# A minibinder against a NUDIX domain-containing protein

The target is a NUDIX domain-containing protein from Xanthomonadaceae, or possibly a single domain of it. The binder is a helical miniprotein of 77 residues.

Target sequence: MHERVAAHLAAMVPIENERGARLLSIKEIDETAAEVLPVAFSLVIGRHSSGYLLVRNTRRGIWELPGGFIDAGESARQCATRELKEESGQHVANLRWRAALEIEVECGSTARTVYGALYCTDIDTPSNFSGNSEIGAIGFWPESELPVEVSAIDKALLSYYA

Starting binder: MPISPVEYSLYEARMKLEEARKVAKDPEVREELDDIEERLNEIEDFIEENDLSPEEIKALLEELKEIKEILAEIAAQ

A model of the two together, with the target as the first chain:
Amino acid sequence: MHERVAAHLAAMVPIENERGARLLSIKEIDETAAEVLPVAFSLVIGRHSSGYLLVRNTRRGIWELPGGFIDAGESARQCATRELKEESGQHVANLRWRAALEIEVECGSTARTVYGALYCTDIDTPSNFSGNSEIGAIGFWPESELPVEVSAIDKALLSYYA
Amino acid sequence: MPISPVEYSLYEARMKLEEARKVAKDPEVREELDDIEERLNEIEDFIEENDLSPEEIKALLEELKEIKEILAEIAAQ
């Protein structure tokens, strides 16, 4: 099962999102090994019995995994915790490291490699979220019933790790 | 969180700004860094409030590239 899922994702990369970033690979190295990588952002797969947590960006109208860029002086884990709370209202006791993500972005005439930290967590008792200027809604979606407009990279990550 | 080239370029510029601030001693250079920060804030507000055309994306990437080059020169002094 794991070998077929890994081979399936490998056949799917690179995956370009709707904004010009490309997932090149998923590196299943541990969190300590990933400390040598210049990780710039964190993402969280949050699981509840009703499904997986997605947040809806108000302006783009697209469902995404919670996450964001790592602030100065902040670890990837601290960033994941902060972004989960800020974008979804969820506060969890412990995140579990899952993988490092290798993303390519084209900045003008130059392509840059950007690394991300992927975490997973269980959300047993979801908190209410009223939205903010950036995120207008959250939802828990079974993998078989994801919303139509989910960011392509985030959808692939859910498919691989669900 | 979908990543975009403009958002990543802005993030890089902010990190380079912090590096330059650690080494800049000249008051005029430090004032230039404050001006750069103000411009980065304006760019951030613009991308948060608007849907960007391909032409606007290209212009912002070029501006952010120039800012990063200035910051690298300051950090090297």

The site combines a hydrophobic strand surface, including target Phe41, Phe69 and Val114, with charged residues such as Arg19, Arg59 and Arg112. The binder meets it mainly through its N-terminal loop and first helix. All structures and effects on binding described here come from computation, not from measurement.

## 1. E7K and Y11P

Together, E7K and Y11P are predicted to diminish binding severely. In the starting binder's first helix, Glu7 forms a salt bridge with target Arg19, while Tyr11 lies against target Ala40 and Phe69 and hydrogen-bonds to the Ile70 backbone. The variant cannot be placed reliably on the target. Lysine may repel the arginine and proline may distort the helix, but their effects cannot be separated.

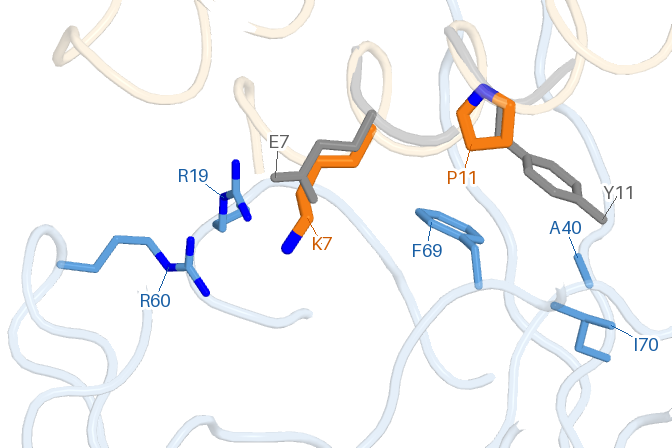
Y11P and E7K, overlaid on the earlier pose, with old side chains gray, new ones orange, and target Arg19, Ala40, Arg60, Phe69 and Ile70 blue. In every panel, a dashed line is a polar contact in that particular model; only those that persist from model to model count as bonds in the text.

## 2. Y11V and E48M

The pair Y11V and E48M is predicted to be strongly deleterious, and again no dependable bound structure emerges. Valine lacks the ring and hydroxyl of binder Tyr11 and is poorly suited to helices. Binder Glu48, in the second helix, bonds to target Arg59 through its backbone, which methionine also has, so the lost tyrosine is the likelier cause.

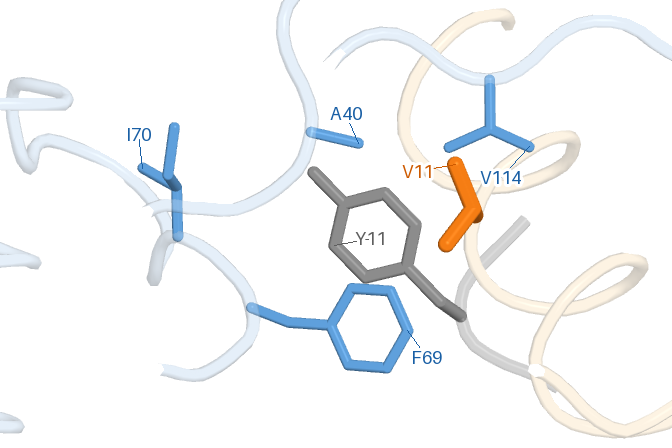
Y11V beside target Ala40, Phe69, Ile70 and Val114.

## 3. E48I

On its own, E48I is predicted to be neutral. Isoleucine preserves the backbone hydrogen bond to target Arg59, suggesting that the side chain matters little here. The starting design remains the current lead.

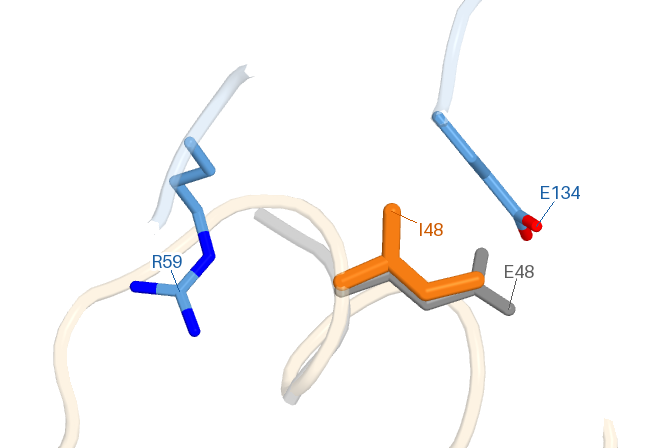
E48I near target Arg59 and Glu134.

## 4. M1F

M1F is predicted to boost binding, and the variant becomes the current lead. Binder Met1 rests against target Phe41, Gly67, Gly68 and Phe69, with backbone hydrogen bonds to Leu65 and Asp154. Phenylalanine keeps these, reaches target Leu43 and adds a backbone hydrogen bond to Glu64. Its rigid ring probably fills this hydrophobic recess better than the flexible methionine.

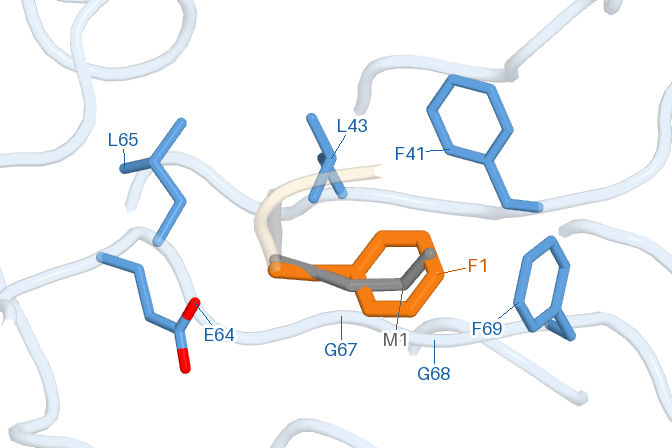
M1F among target Phe41, Leu43, Glu64, Leu65, Gly67, Gly68 and Phe69.

## 5. F1K and E48Q

Combining F1K with E48Q is predicted to diminish binding. Binder Lys1 trades the ring's hydrophobic contacts for a salt bridge with target Glu87 and a hydrogen bond to the Gly67 backbone. Binder Gln48 keeps its backbone bond to target Arg59 but loses the packing and salt bridge that glutamate makes there in the current lead. Either loss could contribute.

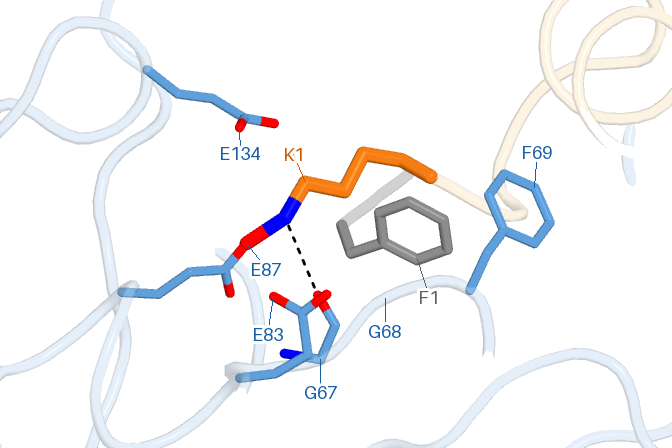
F1K, with the old binder overlaid on the new pose, near target Gly67, Phe69 and Glu87.

## 6. F1H and E18Q

F1H with E18Q is predicted to be deleterious. Binder His1 retains contact with target Gly67 and a backbone bond to Glu64, but no longer engages Phe41, Leu43 or Phe69. Binder residue 18 only grazes target Ala72 before and after. The more polar ring at position 1 is thus the more plausible cause.

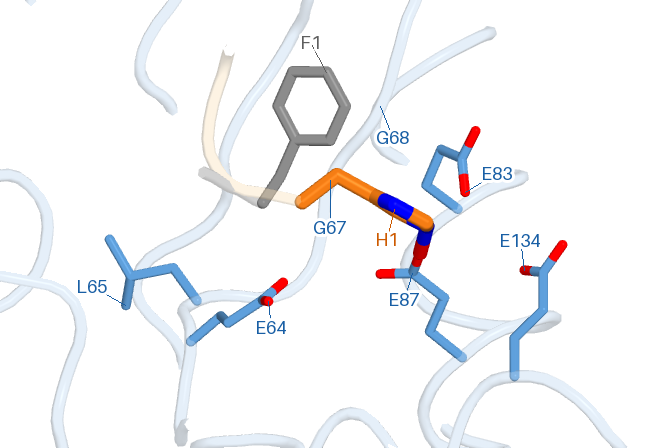
F1H near target Glu64, Leu65, Gly67 and Gly68.

## 7. S4H

The loop mutation S4H is predicted to leave binding about the same and is not kept. Histidine leans on target Arg19 as serine does. Elsewhere, binder Glu49 gains a backbone hydrogen bond to target Arg59, while binder Tyr8 loses contact with target Val105.

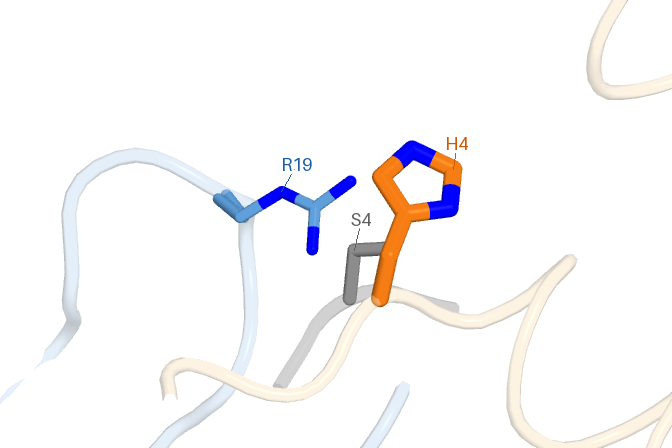
S4H beside target Arg19.

## 8. S4W

At the same position, S4W is predicted to diminish binding. Tryptophan touches target Arg60 as well as Arg19, but its neighbours lose ground. Target Arg19 parts from binder Pro2 and from its salt bridge with binder Glu7, and binder Phe1 loses its backbone bond to target Glu64. The bulky indole appears to unsettle a loop that accommodates serine or histidine.

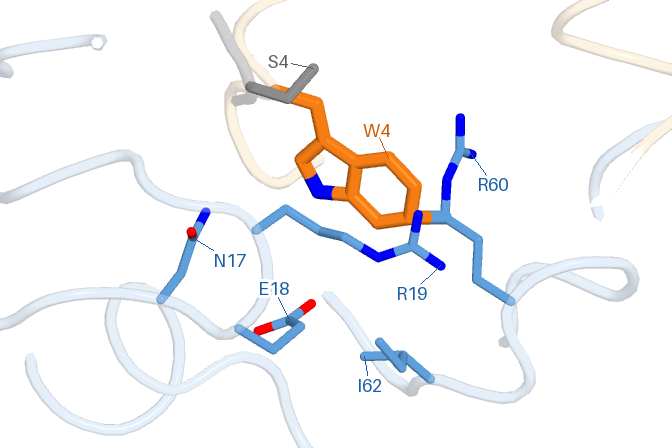
S4W with target Asn17, Glu18, Arg19, Arg60 and Ile62.

## 9. F1N

F1N is predicted to diminish binding sharply. Asparagine makes hydrogen bonds, including one to target Asp154, and still touches Leu43, but gives up Phe41, Gly67, Gly68 and Phe69. Binder Pro2 also loses its contacts with target Arg19, Arg60 and Glu64. This single mutation suggests that polar bonds cannot replace a large hydrophobic group at position 1.

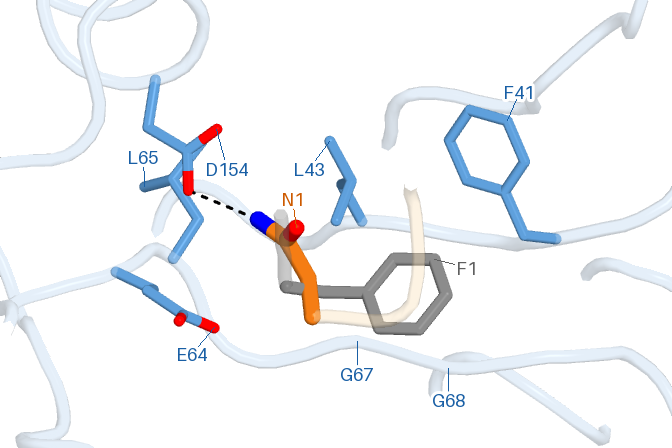
F1N among target Phe41, Leu43, Glu64, Gly67 and Asp154.

## 10. Y11L and E48Y

A strongly deleterious effect is predicted for Y11L with E48Y. Binder Leu11 still meets target Phe69 but loses Ala40 and the hydrogen bond to Ile70, while binder Tyr48 hardly reaches target Arg59. Binder Pro2 gains contact with target Ser151, and binder Phe1 loses its backbone bond to target Glu64. Both mutated positions shed interactions, so this step cannot apportion the damage.

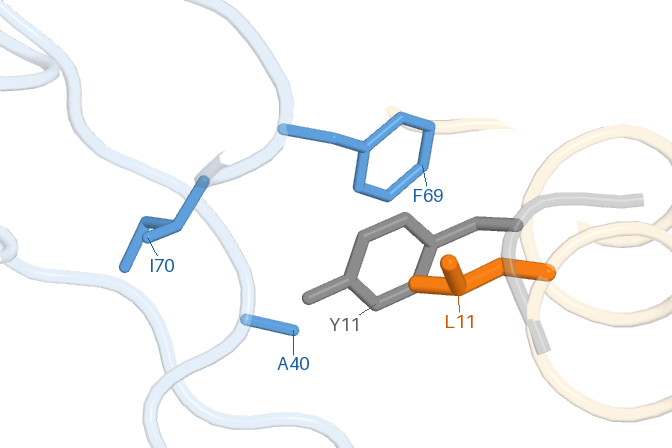
Y11L in the double mutant, beside target Ala40, Phe69 and Ile70.

## 11. Y11L

Y11L alone is predicted to diminish binding greatly. Leucine again holds only target Phe69, and new contacts from binder Ile3 to target Val105 and binder Ser9 to target Cys107 do not compensate. Since leucine is hydrophobic and favors helices, the position probably needs something more specific: tyrosine's broad ring, its hydrogen bond to the target backbone, or both.

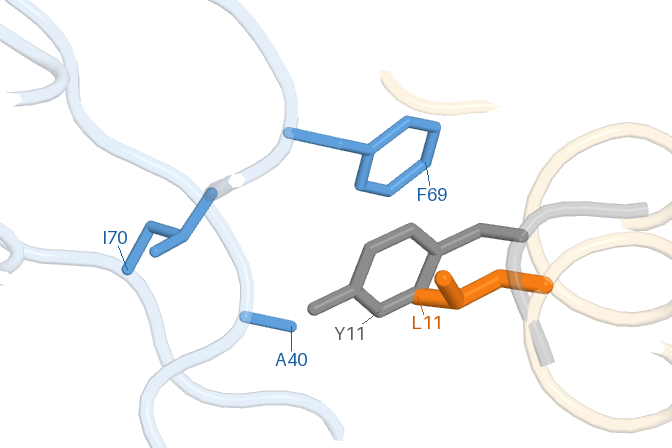
Y11L alone, beside target Ala40, Phe69 and Ile70.

## 12. M15F

The prediction for M15F is neutral, and the current lead stands. Binder Met15, in the first helix, touches target Ala72, whereas phenylalanine finds no lasting partner. Binder Ile3 meanwhile gains target Val105. The methionine contact seems peripheral.

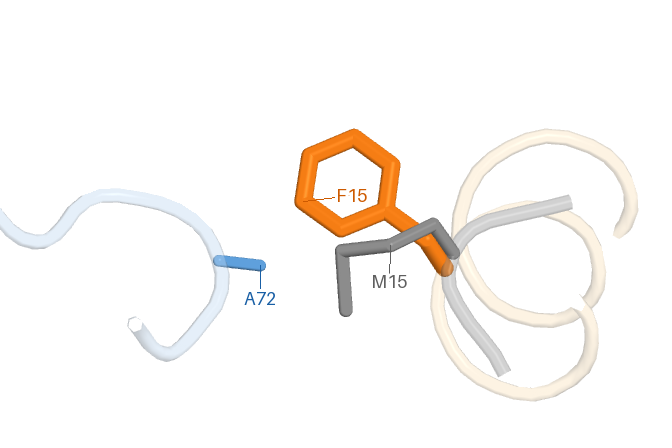
M15F near target Ala72.

## 13. E7Q and L61F

E7Q and L61F together are predicted to make little difference and are not retained. Binder Gln7 stays against target Phe69 but forfeits the salt bridges to Arg19 and Arg60. In the third helix, binder Phe61 keeps leucine's contact with target Cys107 and adds Gly108. Either the salt bridges contribute little or the added packing offsets their loss.

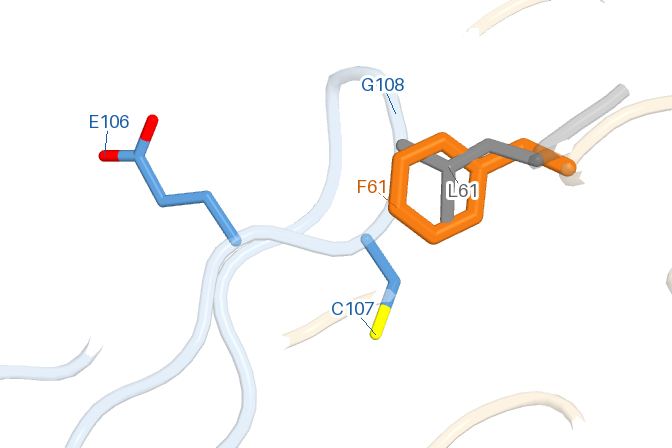
L61F beside target Glu106, Cys107 and Gly108.

## 14. P2N and I3F

P2N with I3F is predicted to be beneficial, and both join M1F in the current lead. Binder Pro2 lies against target Arg19, Arg60 and Glu64. Asparagine stays on Arg19, hydrogen-bonds to target Asn17 and Ser151, and bonds through its backbone to Glu64.

Binder Ile3 touches target Ala21 and Phe41 and makes a backbone bond to Asn17, whereas phenylalanine spreads across target Phe41, Phe69, Ile103, Val105 and Val114. Binder Phe1 loses its bond to target Asp154, and binder Tyr8 its contact with target Val105. An amide among polar groups and a ring on hydrophobic strands both seem well matched, but neither mutation is tested alone.

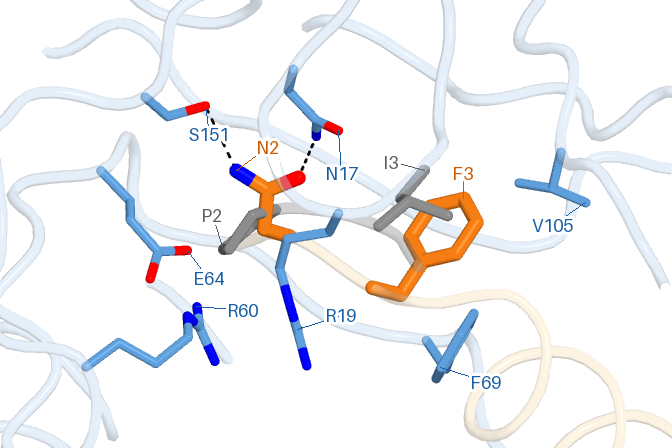
I3F and P2N with target Asn17, Arg19, Glu64, Phe69, Val105 and Ser151.

## 15. E12S

E12S is predicted to be neutral and is not carried forward. Serine abolishes the salt bridge from binder Glu12 to target Arg112, but binder Lys68 also ceases to sit near that arginine. The lost attraction and the relieved repulsion may roughly cancel.

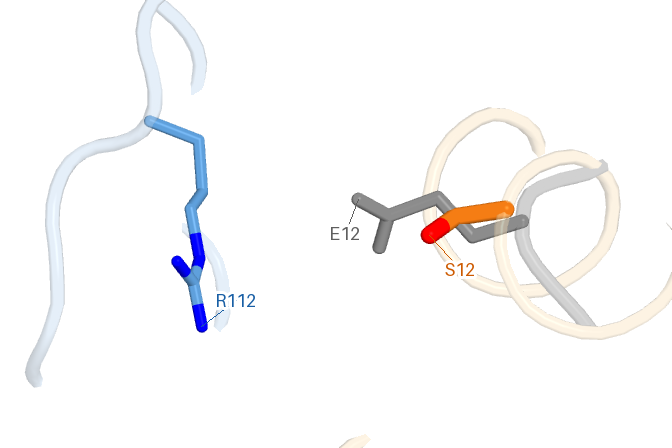
E12S near target Arg112.

## 16. P5G and K65A

Together, P5G and K65A are predicted to boost binding, and both are kept. Binder Pro5, at the start of the first helix, rests on target Glu106 and Cys107, while glycine only brushes these and Val105. Binder residue 65, in the third helix, has no persistent target contact as lysine or alanine. The contacts do not explain the gain.

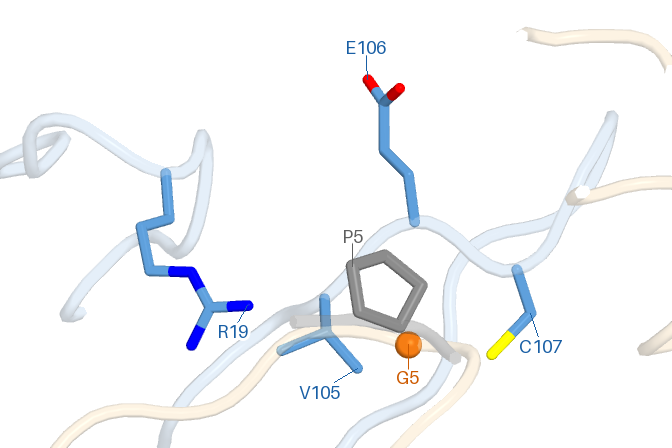
P5G near target Arg19, Val105, Glu106 and Cys107.

## The resulting design and the target's preferences

The best design overall carries M1F, P2N, I3F, P5G and K65A. It is predicted to bind far better than the start, and its interface is modelled with confidence.

Final binder: FNFSGVEYSLYEARMKLEEARKVAKDPEVREELDDIEERLNEIEDFIEENDLSPEEIKALLEELAEIKEILAEIAAQ

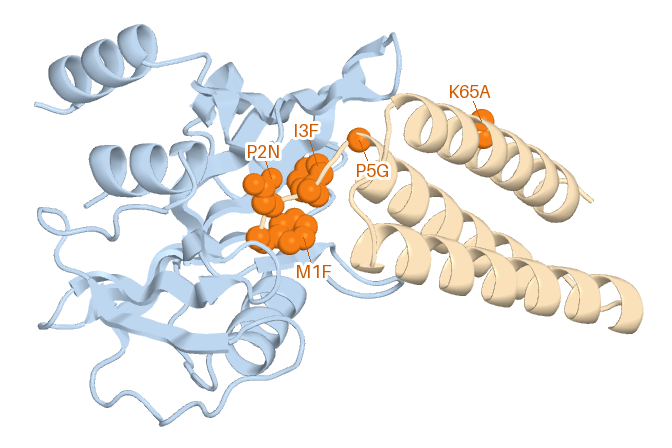
The final complex, with the target pale blue, the binder pale orange and the side chains that differ from the start as orange spheres.

The predictions favor an interface carried by aromatic side chains. Binder position 1 does best with phenylalanine against target Phe41, Leu43 and Phe69. Position 11 calls for tyrosine, lying on target Ala40 and Phe69 and bonding to the Ile70 backbone. Binder Asn2 and Phe3 are favored as a pair, matching polar and hydrophobic surfaces respectively. Binder Gly5 and Ala65 are also favored together, for unclear reasons.

Binder positions 12, 15 and 48 each tolerate a substitution, as do 7 and 61 jointly, so individual salt bridges appear secondary. The predictions argue against polar or charged residues at position 1, a group as bulky as tryptophan at position 4, and aliphatic replacements for binder Tyr11.